The target is an SCP2 sterol-binding domain-containing protein from an unclassified Haladaptatus.

Target sequence: MATDHTGPLIFPSQPWFDRYREVINGDEKHAKLADGYGTDFNGDYIFVMTDMPVDEMNEAEMPDFLREELDEFVHETPNDGHVGCAYLGLEDGRCTGARLVESPDAVDHGFVLTATIDDWKDLIDGQVDIISGMMSGRFALDGDMQKTLQYSAAAQRLTELAASVDAQFADEIYTN

Starting binder: MRRRPLTPEQRAMLEELLARFPEPDRPMARRIAEMLFANGFDGGLEDLEDIVRTVLDALKAAAQ

Folding the sequences together gives this model.
């Protein structure tokens, strides 16, 4: 029996984060590399995506769920254009949650990682790894850099897993 | 771009660290260590080396 969910998922939609969580939790390599991560500190992340191209999206052609997510979770800001936020819970090799949030304040976290949506697209397309992205300044970390770098191999694996999820982008498929 | 001068202690530790790496790796090892110092690393040389090797290994794996 075929399902509606066999094709690419829109990044950064909730279905994409649901799939990402499944992929993380099915990966034994990540579980080993991240053994102990977040057990004596808060290892949870907020991902902040700036300059989202909302004005280039044709909202009338979007599925209702995606339009609702855009309306609820993406907000115009004075300095960063449209901004969206997502939460990724990480503890002891497991992803404990993956979801859109209205702001970093909506959930307890230890780290915030900020970049433009174009930089996030490059990351999840496998064009840049997160360690290189942080060193080049494409991704800005607020949090314990030493802890992040101590688990660099786990972070690299999370990037590879994100790239393994087939993704599309709303501004590229729902055009005006 | 902000620059913070390394303390004499940090500079000495950096020199000891770099001596433990092959010459081709030293530019990147320096960048990683300086990033750690800029972000408040206050551990010893052994801890610094362990982190730098972990990061270098991850970067090399990503380049394959």
């Amino acid at each position: 029996m075929a399902t509606d969910h066999t094709g690419p998922l829109i990044f950064p939609s909730q279905p994409w984060f649901d799939r990402y969580r499944e992929v993380i939790n099915g990966d034994e390599k990540h579980a080993k590399l991240a053994d102990g991560y977040g057990t004596d500190f808060n290892g949870d992340y907020i991902f902040v995506m700036t300059d989202m191209p909302v004005d280039e999206m044709n909202e009338a052609e979007m599925p209702d769920f995606l339009r609702e997510e855009l309306d609820e979770f993406v907000h115009e800001t004075p300095n960063d254009g449209h901004v969206g936020c997502a939460y990724l819970g990480l503890e002891d090799g497991r992803c404990t949650g993956a979801r859109l949030v209205e702001s970093p304040d909506a959930v307890d976290h230890g780290f915030v990682l900020t970049a433009t949506i174009d930089d996030w697209k490059d990351l999840i397309d496998g064009q840049v790894d997160i360690i290189s992205g942080m060193m080049s300044g494409r991704f800005a970390l607020d949090g314990d850099m030493q802890k992040t770098l101590q688990y660099s191999a786990a972070a690299q694996r999370l990037t590879e897993l994100a790239a393994s999820v087939d993704a599309q982008f709303a501004d590229e498929i729902y055009t005006n | 771009m902000r620059r913070r001068p390394l303390t004499p202690e940090q500079r000495a530790m950096l020199e000891e660290l770099l001596a433990r790496f092959p010459e081709p790796d030293r530019p990147m090892a320096r960048r990683i260590a300086e990033m750690l110092f800029a972000n408040g690393f206050d551990g010893g040389l052994e801890d610094l080396e362990d982190i730098v090797r972990t990061v270098l290994d991850a970067l090399k794996a990503a380049a394959q």

All structures and effects here come from comparing computed models of the interface, not from measurements.

Problem: In the binder's second helix, L36 rests against target Q146 and L149. What does L36->N do?

Solution: Predicted binding is greatly reduced, and the binder cannot be placed reliably. A polar amide is probably a poor substitute for leucine beside target L149.

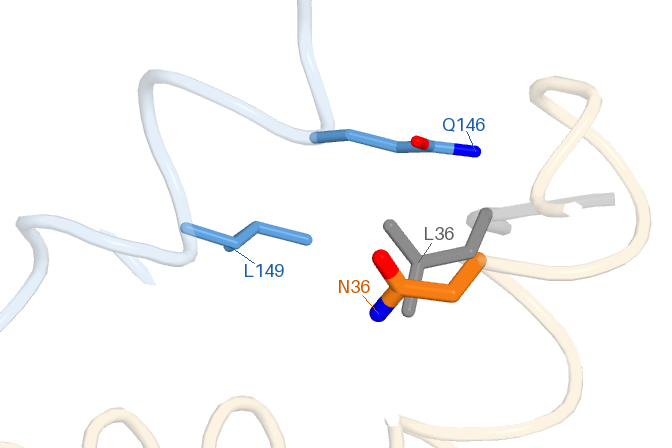
L36->N beside target Q146 and L149, with the old side chain gray, the new one orange and target residues blue. The close-ups each come from a single predicted structure, whose polar contacts are dashed; only those that persist from model to model count as bonds in the text.

Problem: Next door, binder M35 touches target M135 and M145. How does M35->L fare?

Solution: Predicted binding is essentially unchanged, so the starting design remains the incumbent. Leucine keeps target M145 but loses M135, and binder R31 loses its hydrogen bond to the M135 backbone. Staying hydrophobic may be enough to break even.

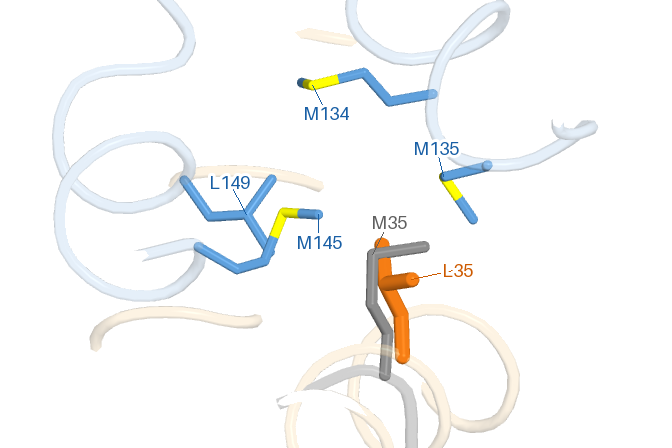
M35->L with target M134, M135, M145 and L149.

Problem: In the binder's third helix, V55 meets target L149 and A58 meets target S152. What follows from V55->A/A58->R?

Solution: The predicted loss is large, with no dependable model of the complex. This step alone cannot separate the effect of trimming one side chain from that of adding a long, charged one.

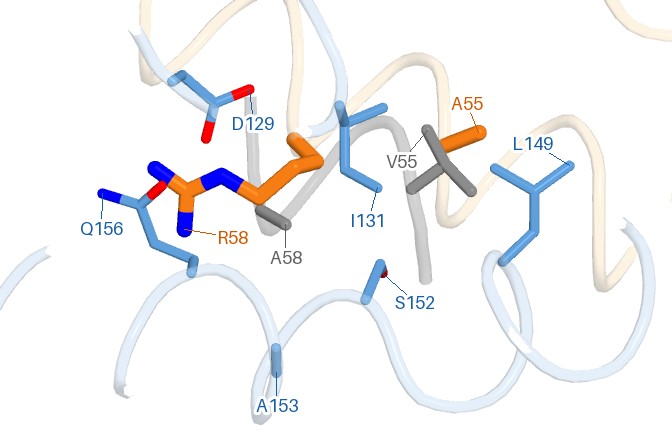
V55->A/A58->R with target I131, L149 and S152.

Problem: Binder L59, also in the third helix, leans on target I131. Does L59->I matter?

Solution: Predicted binding is reduced. Isoleucine still reaches target I131, but binder R31 loses its hydrogen bond. That bond also vanished harmlessly with M35->L, so the contacts leave this loss unexplained.

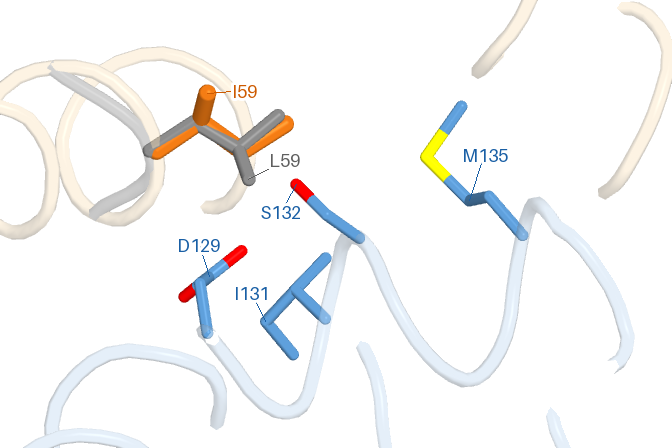
L59->I with target D129, I131, S132 and M135.

Problem: What does V55->A do alone, shortening the side chain that meets target L149?

Solution: Predicted binding is improved, and this becomes the incumbent. Alanine only grazes target I131, L149 and S152, while binder R31 loses its hydrogen bond and I32 loosens from target M135. A smaller residue may let the helix settle better. The result also points to A58->R as the trouble in the earlier pair.

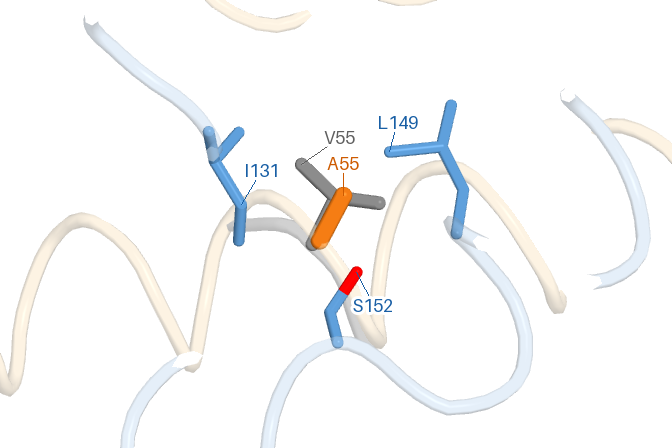
V55->A with target I131, L149 and S152.

Problem: Along the binder's second helix, R31 contacts target M135 and N39 contacts target M145. What comes of R31->H/N39->L?

Solution: The variant is far inferior by the score and finds no reliable placement. Losing either arginine's reach or asparagine's polar group could be responsible.

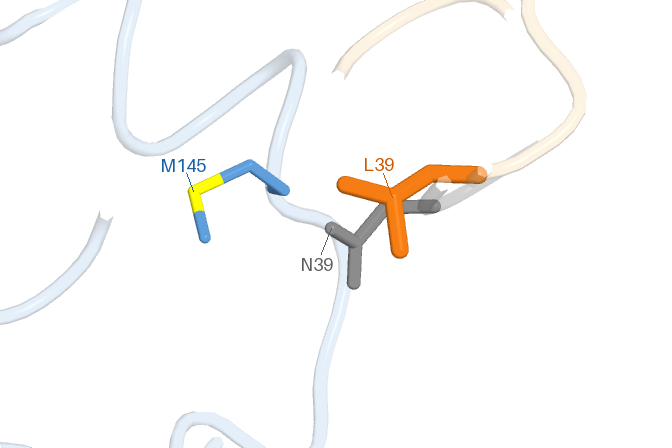
N39->L with target M145.

Problem: Binder R31 touches target M135, M35 lies among target M134, M135, M145 and L149, and A58 meets target S152. What about R31->E/M35->L/A58->E?

Solution: A large predicted loss follows, and the binder shifts. E31 scarcely reaches target M135, L35 keeps only target M134 and M145, and E58 meets target Q150 and hydrogen-bonds to the A153 backbone. This and other new hydrogen bonds apparently cannot offset lost packing, including that of binder F41 and I51.

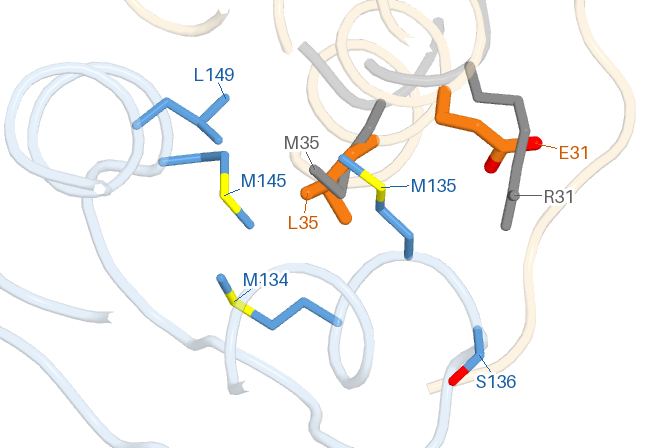
R31->E/M35->L with target M134, M135, M145 and L149.

Problem: Binder M28, in the second helix, touches target M135, while A55 skims target I131, L149 and S152, and A58 meets S152. How does M28->N/A55->I/A58->Y compare?

Solution: Predicted binding is sharply reduced, leaving no trustworthy arrangement. Crowding along the third helix is plausible, though no edit is isolated.

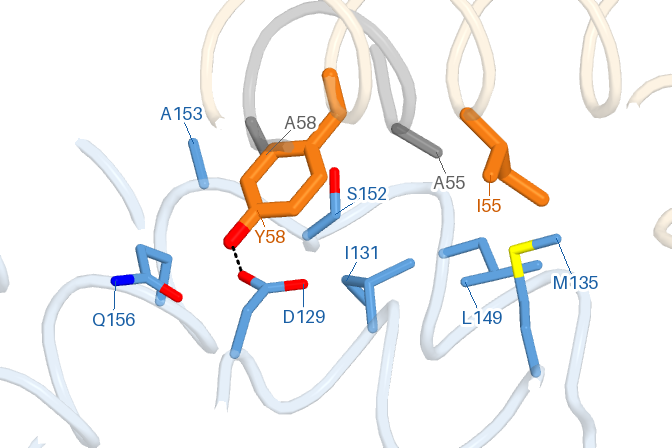
A55->I/A58->Y with target I131, L149, S152 and Q156.

Problem: Binder I32 brushes target M135 and L149, M35 sits among the target methionines, and third-helix T54 grazes target L149, Q150 and S152. What does I32->L/M35->F/T54->A bring?

Solution: It brings a predicted gain, and all three edits join the incumbent. L32 settles against target M135, F35 keeps target M134, M135, M145 and L149, and A54 stays peripheral. Binder M28 eases off target M135, and L59 off target S132. Leucine and the rigid ring may fit this hydrophobic patch better, but credit cannot be divided.

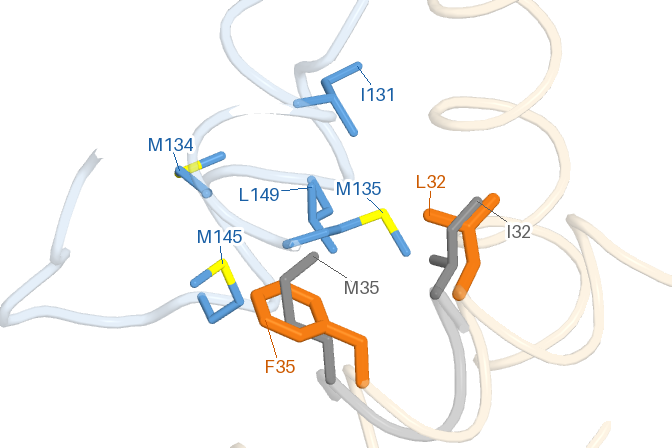
I32->L/M35->F with target M134, M135, M145 and L149.

Problem: Binder L32 now contacts target M135. In the binder's loop, G40 grazes target Q146 and F41 rests on it. What happens with L32->Y/G40->R/F41->W?

Solution: The predicted loss is large, and the binder's position becomes uncertain. All three residues grow, so crowding or lost glycine flexibility may be the cause.

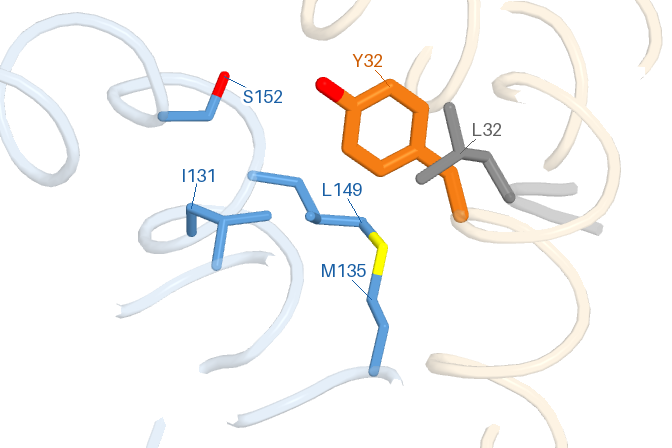
L32->Y with target I131, M135, L149 and S152.

Problem: Binder R31 and F35 lie on the target's methionine patch, and L59 on target I131. How does R31->K/F35->M/L59->E do?

Solution: It is inferior by the score, despite some added contacts elsewhere. K31 keeps target M135, while M35 keeps the methionines but loses target L149. E59 hydrogen-bonds to target S132 yet approaches D129, where like charges probably repel.

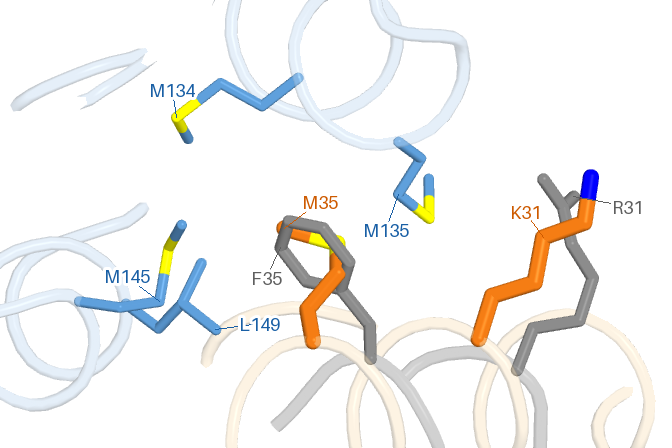
R31->K/F35->M with target M134, M135, M145 and L149.

Problem: Binder loop residue D42 just reaches target Q146, and A58 meets target S152. What is the effect of D42->E/A58->F?

Solution: Predicted binding is greatly reduced. E42 remains marginal, while F58 spreads over target D129, I131, S152 and Q156. The added contacts do not explain the loss, though the ring may be too bulky here.

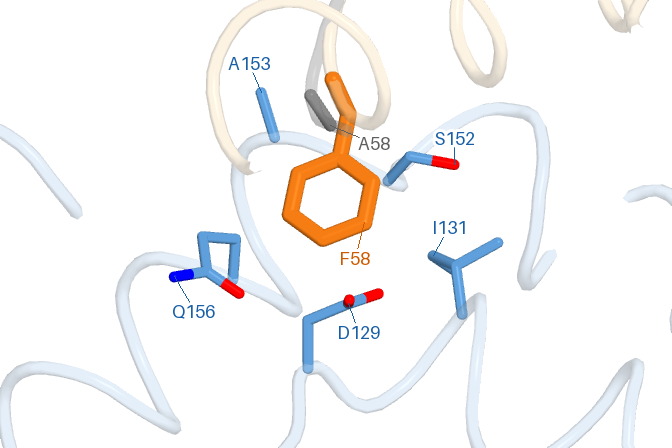
A58->F with target D129, I131, S152 and Q156.

Problem: Binder R31 and L32 share target M135. What if both turn aromatic, in R31->Y/L32->F?

Solution: The design is far inferior by the score. Both rings touch target M135, Y31 hydrogen-bonds to its backbone, and F32 adds target I131. However, binder F35 loses target M134 and N39 loses target M145, suggesting that the rings displace the rest of the helix.

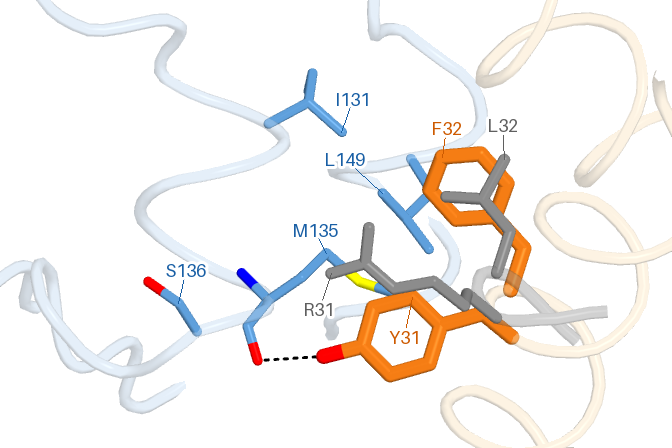
R31->Y/L32->F with target I131, M135, S136 and L149.

Problem: Binder M28 skims target M135, L32 presses against it, and F41 meets target Q146. Where does M28->L/L32->I/F41->I lead?

Solution: It leads to a predicted loss. L28 has no consistent target contact, while I32 and I41 keep their partners. Target Q146 even gains a hydrogen bond from the binder's D42 backbone, so the contacts offer no clear explanation.

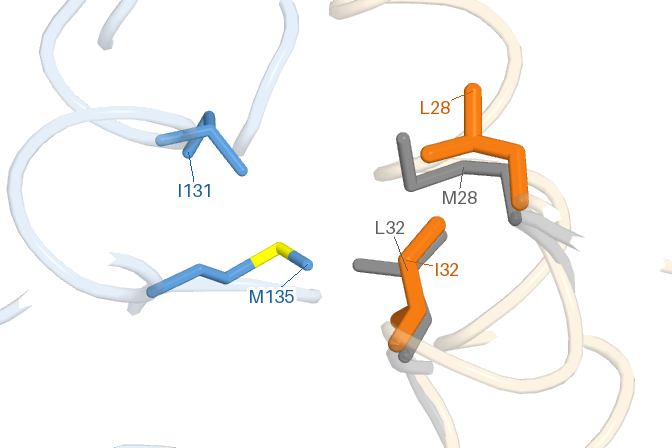
M28->L/L32->I with target I131 and M135.

Problem: How does L32->E affect the binder, replacing the leucine against target M135?

Solution: Predicted binding is severely reduced, and no credible complex emerges. A carboxylate would probably shed water here without finding a compensating partner.

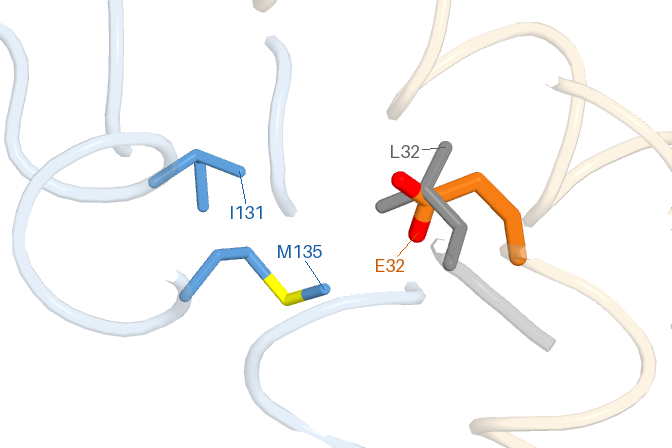
L32->E with target I131 and M135.

Problem: On the binder's third helix, A55 grazes target I131, L149 and S152, A58 meets S152, and A62 brushes target D129 and Q156. What does A55->R/A58->D/A62->R yield?

Solution: It yields a large predicted loss. R55 and R62 form salt bridges with target D129 and E160 respectively, and D58 touches target A153. Meanwhile binder L36 loses target Q146 and L59 loses target I131. The charge pairs seemingly fail to repay the disturbed packing.

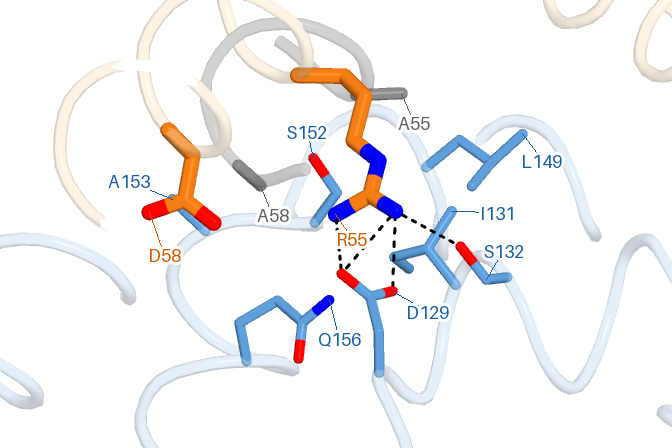
A55->R/A58->D with target D129, I131, S132 and A153.

Problem: Binder L32 contacts target M135, and L36 contacts target Q146 and L149. What results from L32->H/L36->F?

Solution: Predicted binding is much reduced, with no reliable docking. Rings may fit poorly where these leucines sit, although either edit could be responsible.

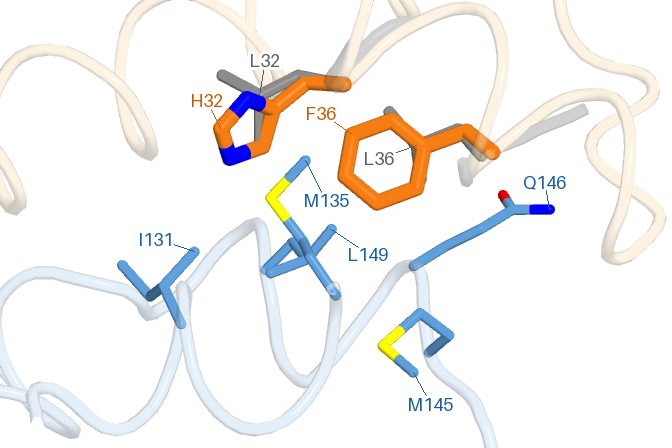
L32->H/L36->F overlaid on the earlier design's pose, with target M135, Q146 and L149.

Problem: Binder A58 sits on target S152, and A62 lightly touches target D129 and Q156. How does A58->V/A62->I fare?

Solution: The pair is superior by the score and enters the incumbent. V58 contacts target I131, S152, A153 and Q156, I62 lies against target D129 and Q156, and binder I51 regains target Q146. Moderate, uncharged bulk probably fills spare room, though neither edit is tested alone.

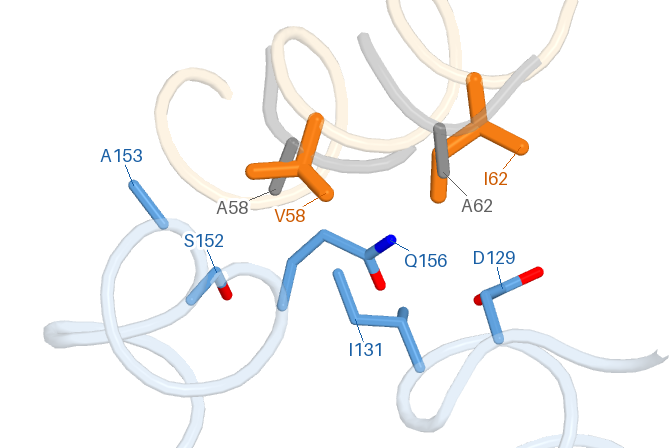
A58->V/A62->I with target D129, I131, S152, A153 and Q156.

Problem: Binder L32 still rests against target M135. What does L32->K do?

Solution: The predicted loss is large, and the model cannot place the binder with confidence. Together with the glutamate result, this suggests that the site rejects charge of either sign.

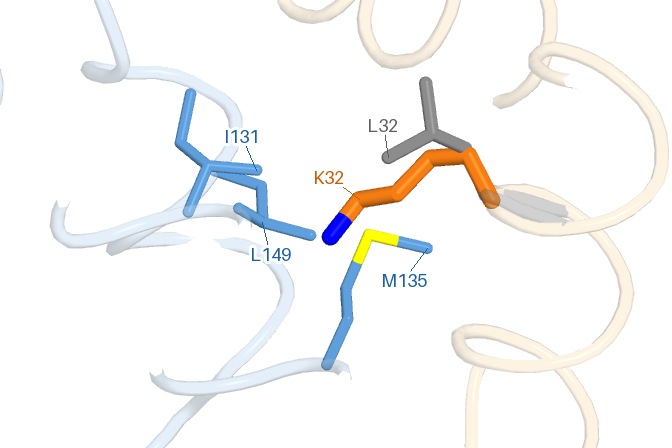
L32->K overlaid on the earlier design's pose, with target I131, M135 and L149.

The best design carries I32->L/M35->F/T54->A/V55->A/A58->V/A62->I. Its interface is confidently modelled, and its predicted binding is greatly improved over the start.

Final binder: MRRRPLTPEQRAMLEELLARFPEPDRPMARRLAEFLFANGFDGGLEDLEDIVRAALDVLKAIAQ

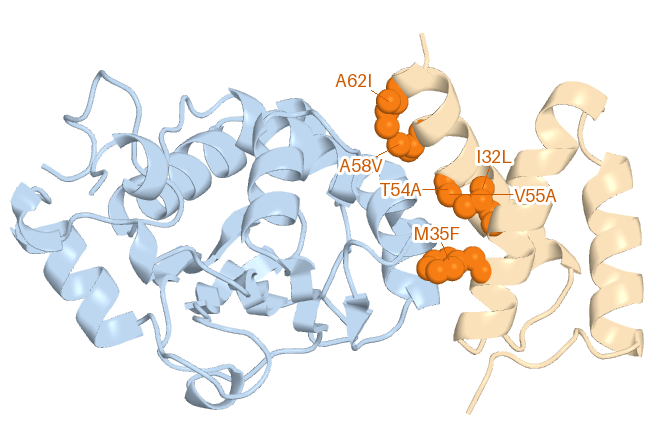
The final complex, with the target pale blue, the binder pale orange and side chains changed from the start as orange spheres.

The predictions favor a binder with closely fitted hydrophobic side chains on two helices. On the second helix, L32, F35 and L36 cover target M134, M135, M145 and L149, flanked by binder R31 and N39, with loop residue F41 on target Q146. On the third, they favor I51 against target Q146, L149 and Q150, leucine at 59 against target I131, a small alanine at 55, and moderate branched side chains at 58 and 62 near target Q156. Of the retained edits, only V55->A shows a predicted gain in isolation.

They disfavor charge at binder position 32 and asparagine at 36. Variants with rings at 32, or with aromatic or charged residues at 58, also fare poorly, though always alongside other edits. Extra hydrogen bonds and salt bridges bring no predicted gain here when they come at the expense of hydrophobic fit.